# Reading a minibinder's interface with the protease Prp

The binder covers a stretch of β-strands on the ribosomal processing cysteine protease Prp from Erysipelotrichaceae. Tyrosines and an isoleucine offer a surface for nonpolar packing, while lysines and arginines offer positive charge. The binder, a 92-residue miniprotein, meets this surface mainly with its own strands.

Target sequence: MIYVYLNQKDRQIGSVKITGHADSTTETLDLVCAEVSAVSVGILNAIDTLCEGSCLIQMESGFVSIEVQSNSDTLQIILKTLVIQLETIINTNKKYIKMIRREV

Starting binder: QEELEITVSLVPDDDPDDGPELFVFVDIIDEDGNKYTYVIKFVVNEDGTAVPGEIVDPMGSGPKPEVKNIKDLDPRVLNAARAAAEAWVAAQ

In silico complex, binder last:
Amino acid sequence: MIYVYLNQKDRQIGSVKITGHADSTTETLDLVCAEVSAVSVGILNAIDTLCEGSCLIQMESGFVSIEVQSNSDTLQIILKTLVIQLETIINTNKKYIKMIRREV
Amino acid sequence: QEELEITVSLVPDDDPDDGPELFVFVDIIDEDGNKYTYVIKFVVNEDGTAVPGEIVDPMGSGPKPEVKNIKDLDPRVLNAARAAAEAWVAAQ
């Protein structure tokens, strides 16, 4: 199971954590893991290119952590785009990926 | 002995395709001021007990103890999570 943990306050994303996208045991779960990994890498590159230094970022096999340090409207659009892309994957893969949202 | 400031919050998930699950977020501030979170998934059994899974999901990019399994978790953190989960079940 892939978990997406989202901390937000007043519609602003404060952190995103994605886990479990390296633990594939079936072809279908392997495809979902690849989709999550591609989206995550793309968004991390967008943050680094468009909002350099705005986040503390950690990326390992099956683990992504994004923690906002210097917020901006541009960064929030990028992070909300990530959430929309992950929701798109979830809508057709509910057995393999789940989003847990917390208001902090 | 290190002092910890511990705050617990819960996100229930009652997906009809899965049994009831409870995501317990344990927010920690240590004596050095480092802030981090552990997420522990609990399964709520039919007898009203809440049982933690073995996997612990760390949140936050700052310094924190490297823990991925509940057996390696500070007992104070696990006990706070269990107490909150049990209280939540009792209130249902």

All structures and outcomes here come from a model's predictions, with nothing measured at the bench. Each step applies a set of swaps to the current lead, the best design so far. Residues belong to the binder unless marked as the target's.

## F25V + D27E

What happens when F25 shrinks to valine and D27 lengthens to glutamate?

The variant scores far below the starting design, and the model cannot place it with confidence. F25 originally rests against target Y5, I100 and R102, while D27 forms a salt bridge with that arginine. Valine probably cannot fill the ring's space, and glutamate may misplace the charge, but the two effects cannot be separated.

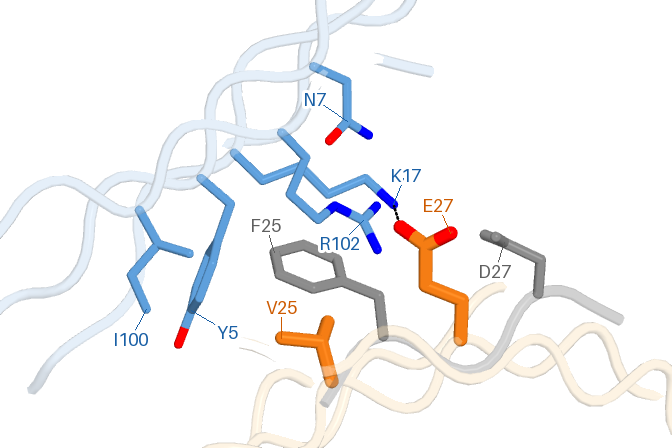
F25V and D27E near target Y5, I100 and R102, with old side chains gray, new ones orange and target residues blue. Each close-up shows one of several predicted models, with close polar atoms joined by dashes; only those that persist from model to model count as bonds in the text.

## K41M + G60S

How do methionine at 41 and serine at 60 fare?

Computed binding is about level, and the starting design remains the current lead. K41's hydrogen bond to target Y3 gives way to a faint touch, and S60 only grazes target K17, Q58 and E67. That hydrogen bond appears dispensable.

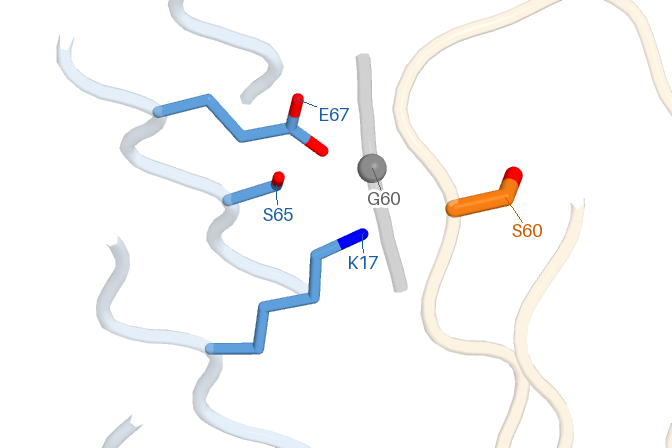
G60S beside target K17, S65 and E67.

## F25M + D57F

What follows from removing a ring at 25 and adding one at 57?

The calculation strongly disfavors the pair and finds no reliable binding arrangement. Both original residues contact target Y5, D57 through a hydrogen bond that phenylalanine cannot make. Flexible methionine may also be a poor substitute for F25's flat face.

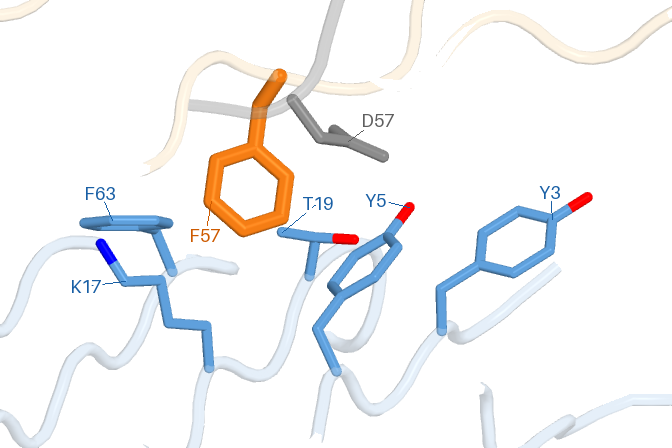
D57F among target Y3, Y5, K17, T19 and F63.

## F25Q + T37Q + S61M

How does the design respond to glutamines at 25 and 37, with methionine at 61?

Computed binding goes down sharply, leaving the binder's placement uncertain. In the current lead, T37 just brushes target R102, and S61 touches target L56 while making a backbone hydrogen bond with target E67. Putting a polar amide in F25's largely nonpolar setting is a plausible cause, though any of the swaps could contribute.

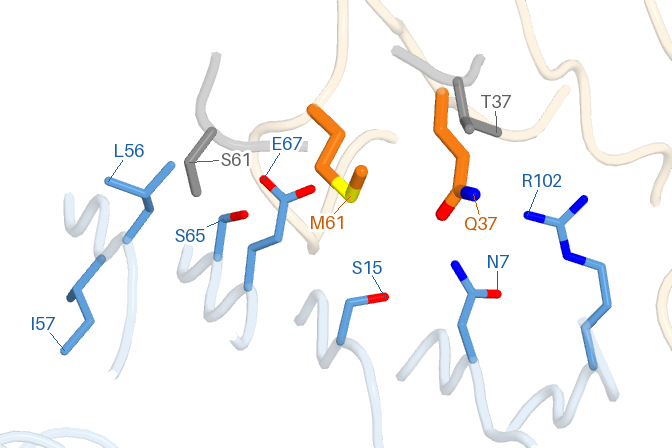
S61M and T37Q laid onto the earlier pose, with target L56, E67 and R102.

## V11W + V39M + M59E

Suppose V11 becomes tryptophan, V39 methionine and M59 glutamate: what results?

This variant is far inferior by the score, with no dependable docking. V11 normally meets target I100, V39 meets target Y5, and M59 lies along target Y5 and K17. The larger side chains may crowd the interface, and glutamate would bring charge beside an aromatic ring.

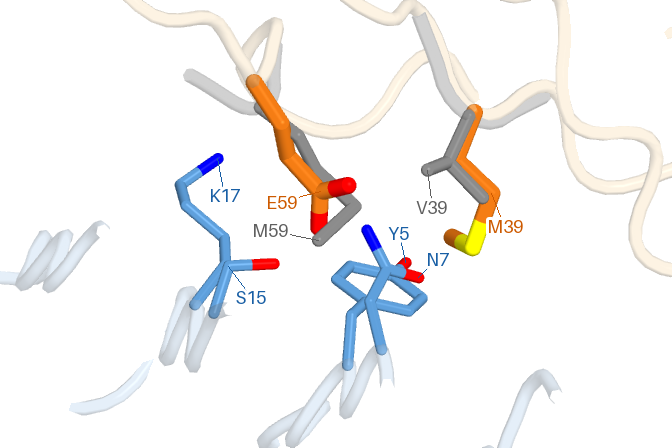
M59E and V39M laid onto the earlier pose, near target Y5 and K17.

## V11F + F25W + M59I

What if the swaps stay hydrophobic, with phenylalanine at 11, tryptophan at 25 and isoleucine at 59?

The modelled interface deteriorates severely, and no trustworthy complex emerges. The original residues together cover target Y5, K17, I100 and R102. Shape seems to matter as well as greasiness: enlarging both 11 and 25 may overfill the space around target I100.

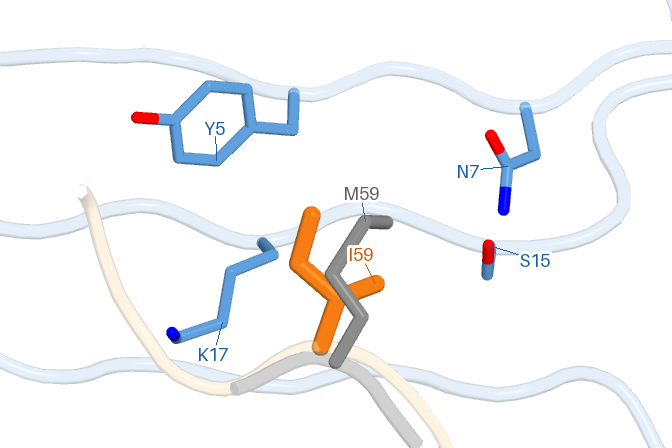
M59I laid onto the earlier pose, near target Y5 and K17.

## S9T + D27Q

What do threonine at 9 and glutamine at 27 do?

Together they score far below the current lead, and the model settles on no convincing placement. S9 hydrogen-bonds to target R102, and D27 pairs with its charge. Glutamine is neutral and threonine adds a methyl beside the hydroxyl, so the hold on this arginine probably suffers.

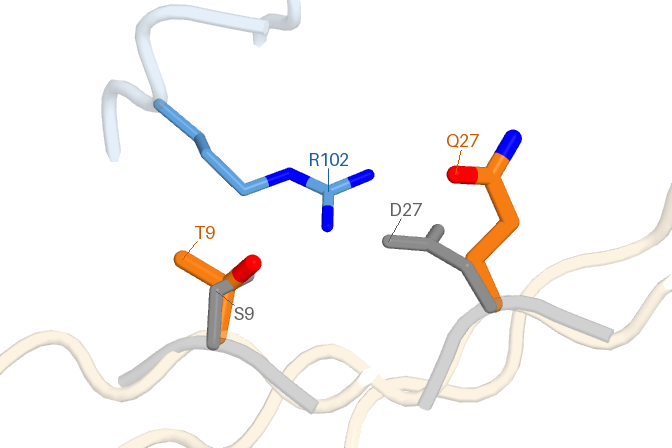
S9T and D27Q laid onto the earlier pose, beside target R102.

## D18V + E21D + D57L

What comes of turning D18 into valine, E21 into aspartate and D57 into leucine?

Computed binding goes down. Positions 18 and 21 lose their salt bridges to target K98, valine having no charge and aspartate presumably too little reach. L57 touches target Y5, T19 and F63 but gives up the hydrogen bond to the tyrosine, which M59 also stops contacting. The added packing apparently does not repay these losses.

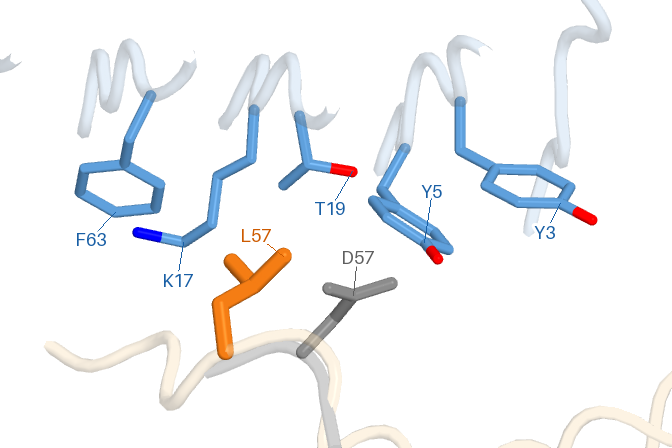
D57L among target Y5, T19 and F63.

## F23A + F25L

How do alanine and leucine perform in place of the second strand's F23 and F25?

They are heavily disfavored by the calculation, which cannot position the binder reliably. Both rings cover target Y5 and I100, with F23 also reaching target Y3. Smaller side chains likely leave a hollow in the middle of the interface.

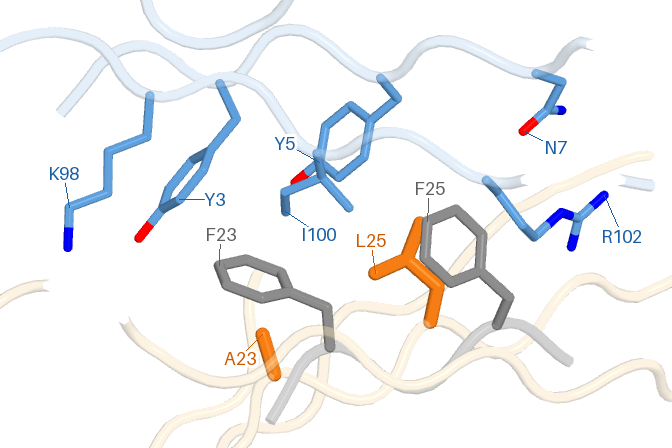
F23A and F25L facing target Y3, Y5, I100 and R102.

## F23Y + F25Y

And if both phenylalanines become tyrosines?

The design is inferior by the score. Both rings still reach target I100, but neither keeps its contact with target Y5, and D13 no longer leans on target K98. The added hydroxyls may force the rings to sit differently.

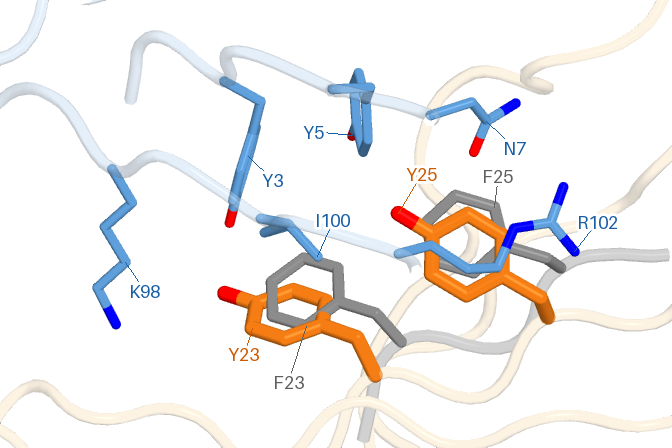
F23Y and F25Y facing target Y3, Y5, I100 and R102.

## T7S + P58N

What is the effect of serine at 7 and asparagine at 58?

Computed binding goes up sharply, and this variant becomes the current lead. Neither new residue touches the target steadily, and P58's backbone hydrogen bond to target K17 disappears, as does D13's packing against target K98. The binder shifts, however: V56 meets target Y3, D57 gains a hydrogen bond to target T19, and M59 reaches target F63.

Proline restricts the backbone, so removing it may let the fourth strand settle more closely. A contribution from T7S cannot be excluded.

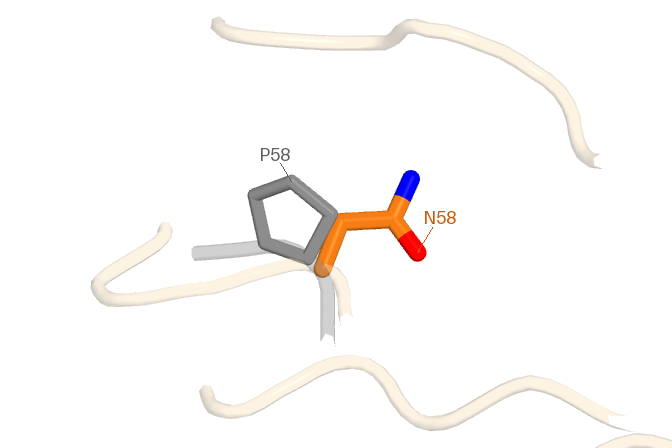
P58N, with the old binder laid onto the new pose and no target residue near enough to draw.

## D13Y + M59F

How does the current lead take tyrosine at 13 and phenylalanine at 59?

The modelled interface improves, and both swaps are carried forward. Y13 exchanges a salt bridge with target K98 for packing against that lysine and target I100. E21 now pairs with the lysine, while D18 and F23 lose contact with it. F59 retains target Y5, K17 and F63 but leaves target T19. Rigid rings may fit these surfaces better, though neither swap can be credited alone.

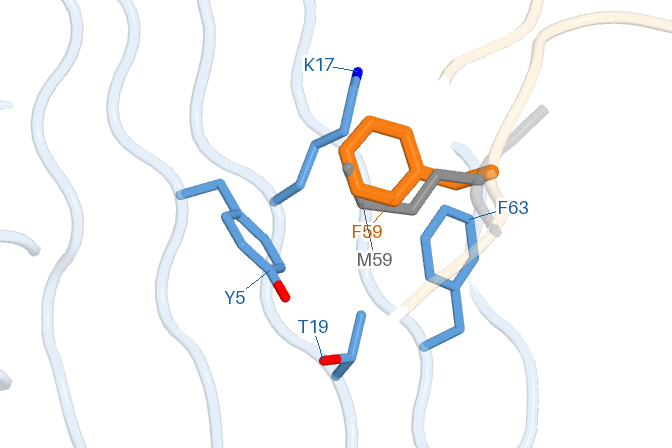
M59F among target Y5, K17, T19 and F63.

## K41F + D57I

What happens when charged K41 and D57 become phenylalanine and isoleucine?

The result scores far below the current lead. F41 removes a positive charge near target K98 but finds no lasting partner. I57 still touches target Y5, yet cannot hydrogen-bond to it or to target T19. V56 also leaves target Y3, although F59 gains target T19. The missing hydrogen bonds are a likely cost.

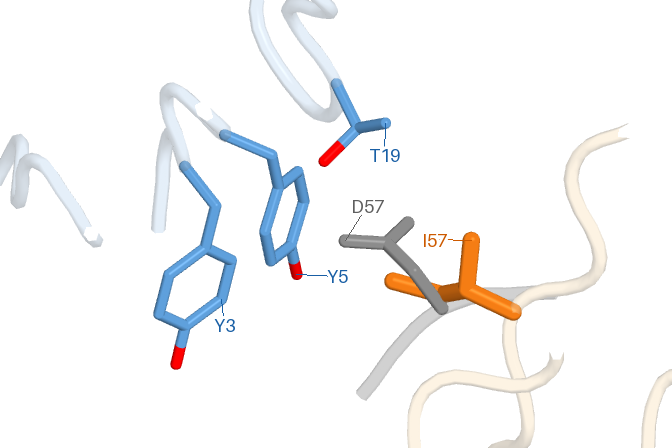
D57I beside target Y3, Y5 and T19.

## E21K + F23L + K41E

Where does reversing the charges at 21 and 41, with leucine at 23, leave the design?

It is strongly disfavored by the calculation. K21 loses the salt bridge to target K98, and E41 supplies no replacement. L23 keeps target I100 but misses target Y3, while Y13 comes away from target K98 and I100. Both charge pairing and aromatic coverage seem to suffer.

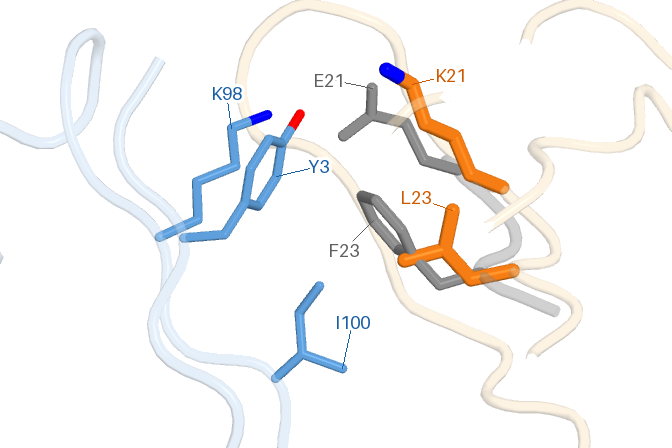
F23L and E21K near target Y3, K98 and I100.

## V56M + D57M

How do neighboring methionines at 56 and 57 compare with the current lead?

The modelled interface deteriorates. M56 still meets target Y3, and M57 spreads across target Y5, K17, T19 and F63. However, D57's hydrogen bonds are gone, and F59 loses target Y5 and F63. Methionine may be taking surface that the ring used better.

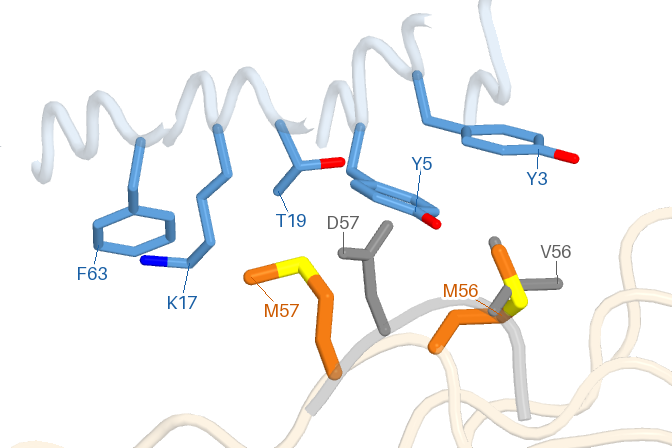
V56M and D57M against target Y3, Y5, K17, T19 and F63.

## V11I + N79D + A84E

What does isoleucine at 11 bring, alongside acids at 79 and 84 in the helix?

The combination is superior by the score and becomes the current lead. I11 touches target I100 and R102, just as valine did, and neither helix position makes steady contact. The contacts therefore leave the gain unexplained. Snugger packing or longer-range attraction to the target's basic residues is possible.

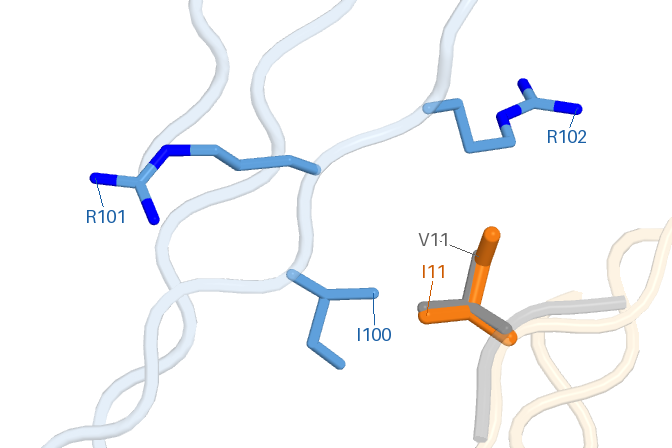
V11I beside target I100, R101 and R102.

## S9L + I11E

What if S9 becomes leucine and I11 becomes glutamate?

Computed binding falls steeply. L9 lies against target R102 without serine's hydrogen bond. E11 touches target I100, R101 and R102 but forms no salt bridge with either arginine. Partly burying an unpaired charge is probably costly, even near basic residues.

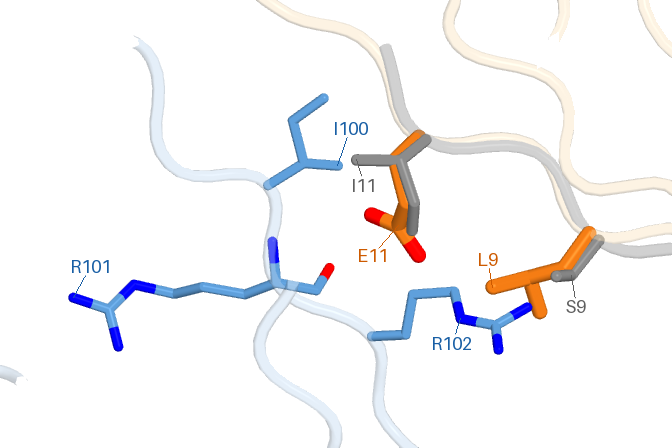
S9L and I11E beside target I100, R101 and R102.

## V39I + G60V

How does the model treat isoleucine at 39 and valine at 60?

The pair scores far below the current lead. I39 keeps the contact with target Y5, and position 60 loses only a glancing touch on target Q58, so the contacts explain little. Branched valine might strain a backbone that earlier accepted serine, or isoleucine might crowd its site.

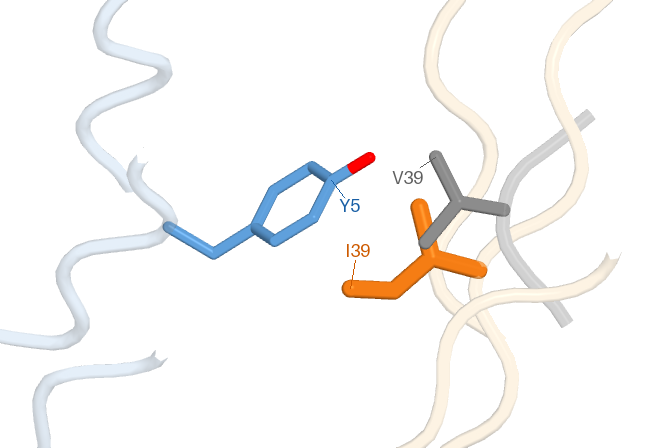
V39I next to target Y5.

## D27W + V56P

What results from tryptophan at 27 and proline at 56?

The variant is far inferior by the score, and its binding arrangement is uncertain. Tryptophan cannot reproduce D27's salt bridge to target R102. Proline replaces the valine resting on target Y3 and may distort the fourth strand.

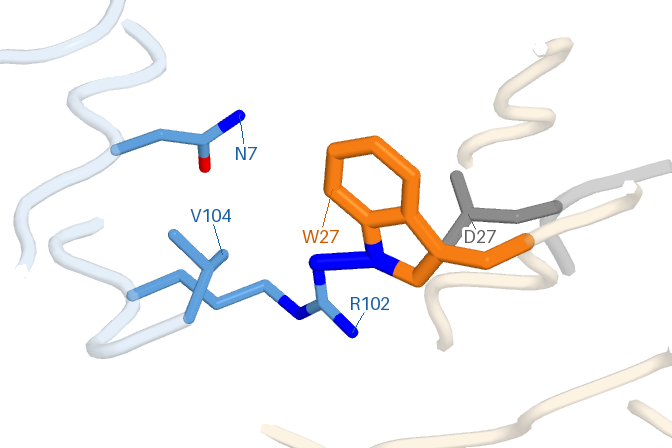
D27W near target N7, R102 and V104.

## What this surface asks of a binder

The best design overall carries T7S + V11I + D13Y + P58N + M59F + N79D + A84E. It scores far above the start, with a confidently predicted interface.

Final binder: QEELEISVSLIPYDDPDDGPELFVFVDIIDEDGNKYTYVIKFVVNEDGTAVPGEIVDNFGSGPKPEVKNIKDLDPRVLDAARAEAEAWVAAQ

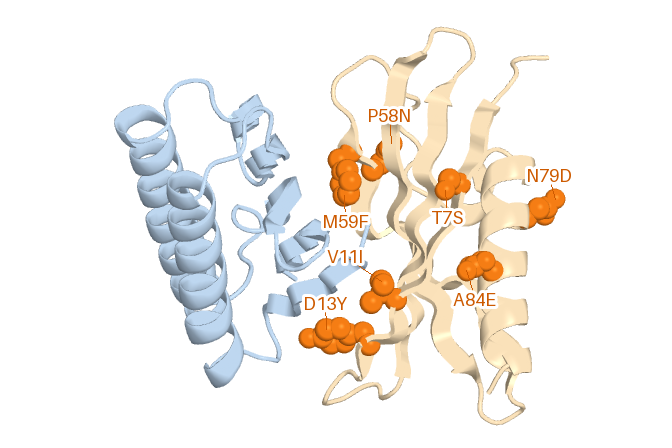
The final complex, with the target pale blue, the binder pale orange and side chains that differ from the start as orange spheres.

The predictions favor an aromatic center, with F23 over target Y3 and I100, F25 over target Y5, I100 and R102, and F59 against target Y5, K17 and F63. Modest aliphatic side chains at 11, 39 and 56 complete the packing, and Y13 rests against target K98.

They also favor well-placed polar partners: S9 and D27 for target R102, acids at 15 and 21 for target K98, and D57 for the hydroxyls of target Y5 and T19. The largest computed gain accompanies the removal of proline from the fourth strand.

Because swaps always come in groups, preferences at single positions remain inferences. With that caution, the predictions argue against replacing F23 or F25, making 57 hydrophobic, disturbing S9 or D27, putting a charge or a large ring at 11, and placing proline in the fourth strand.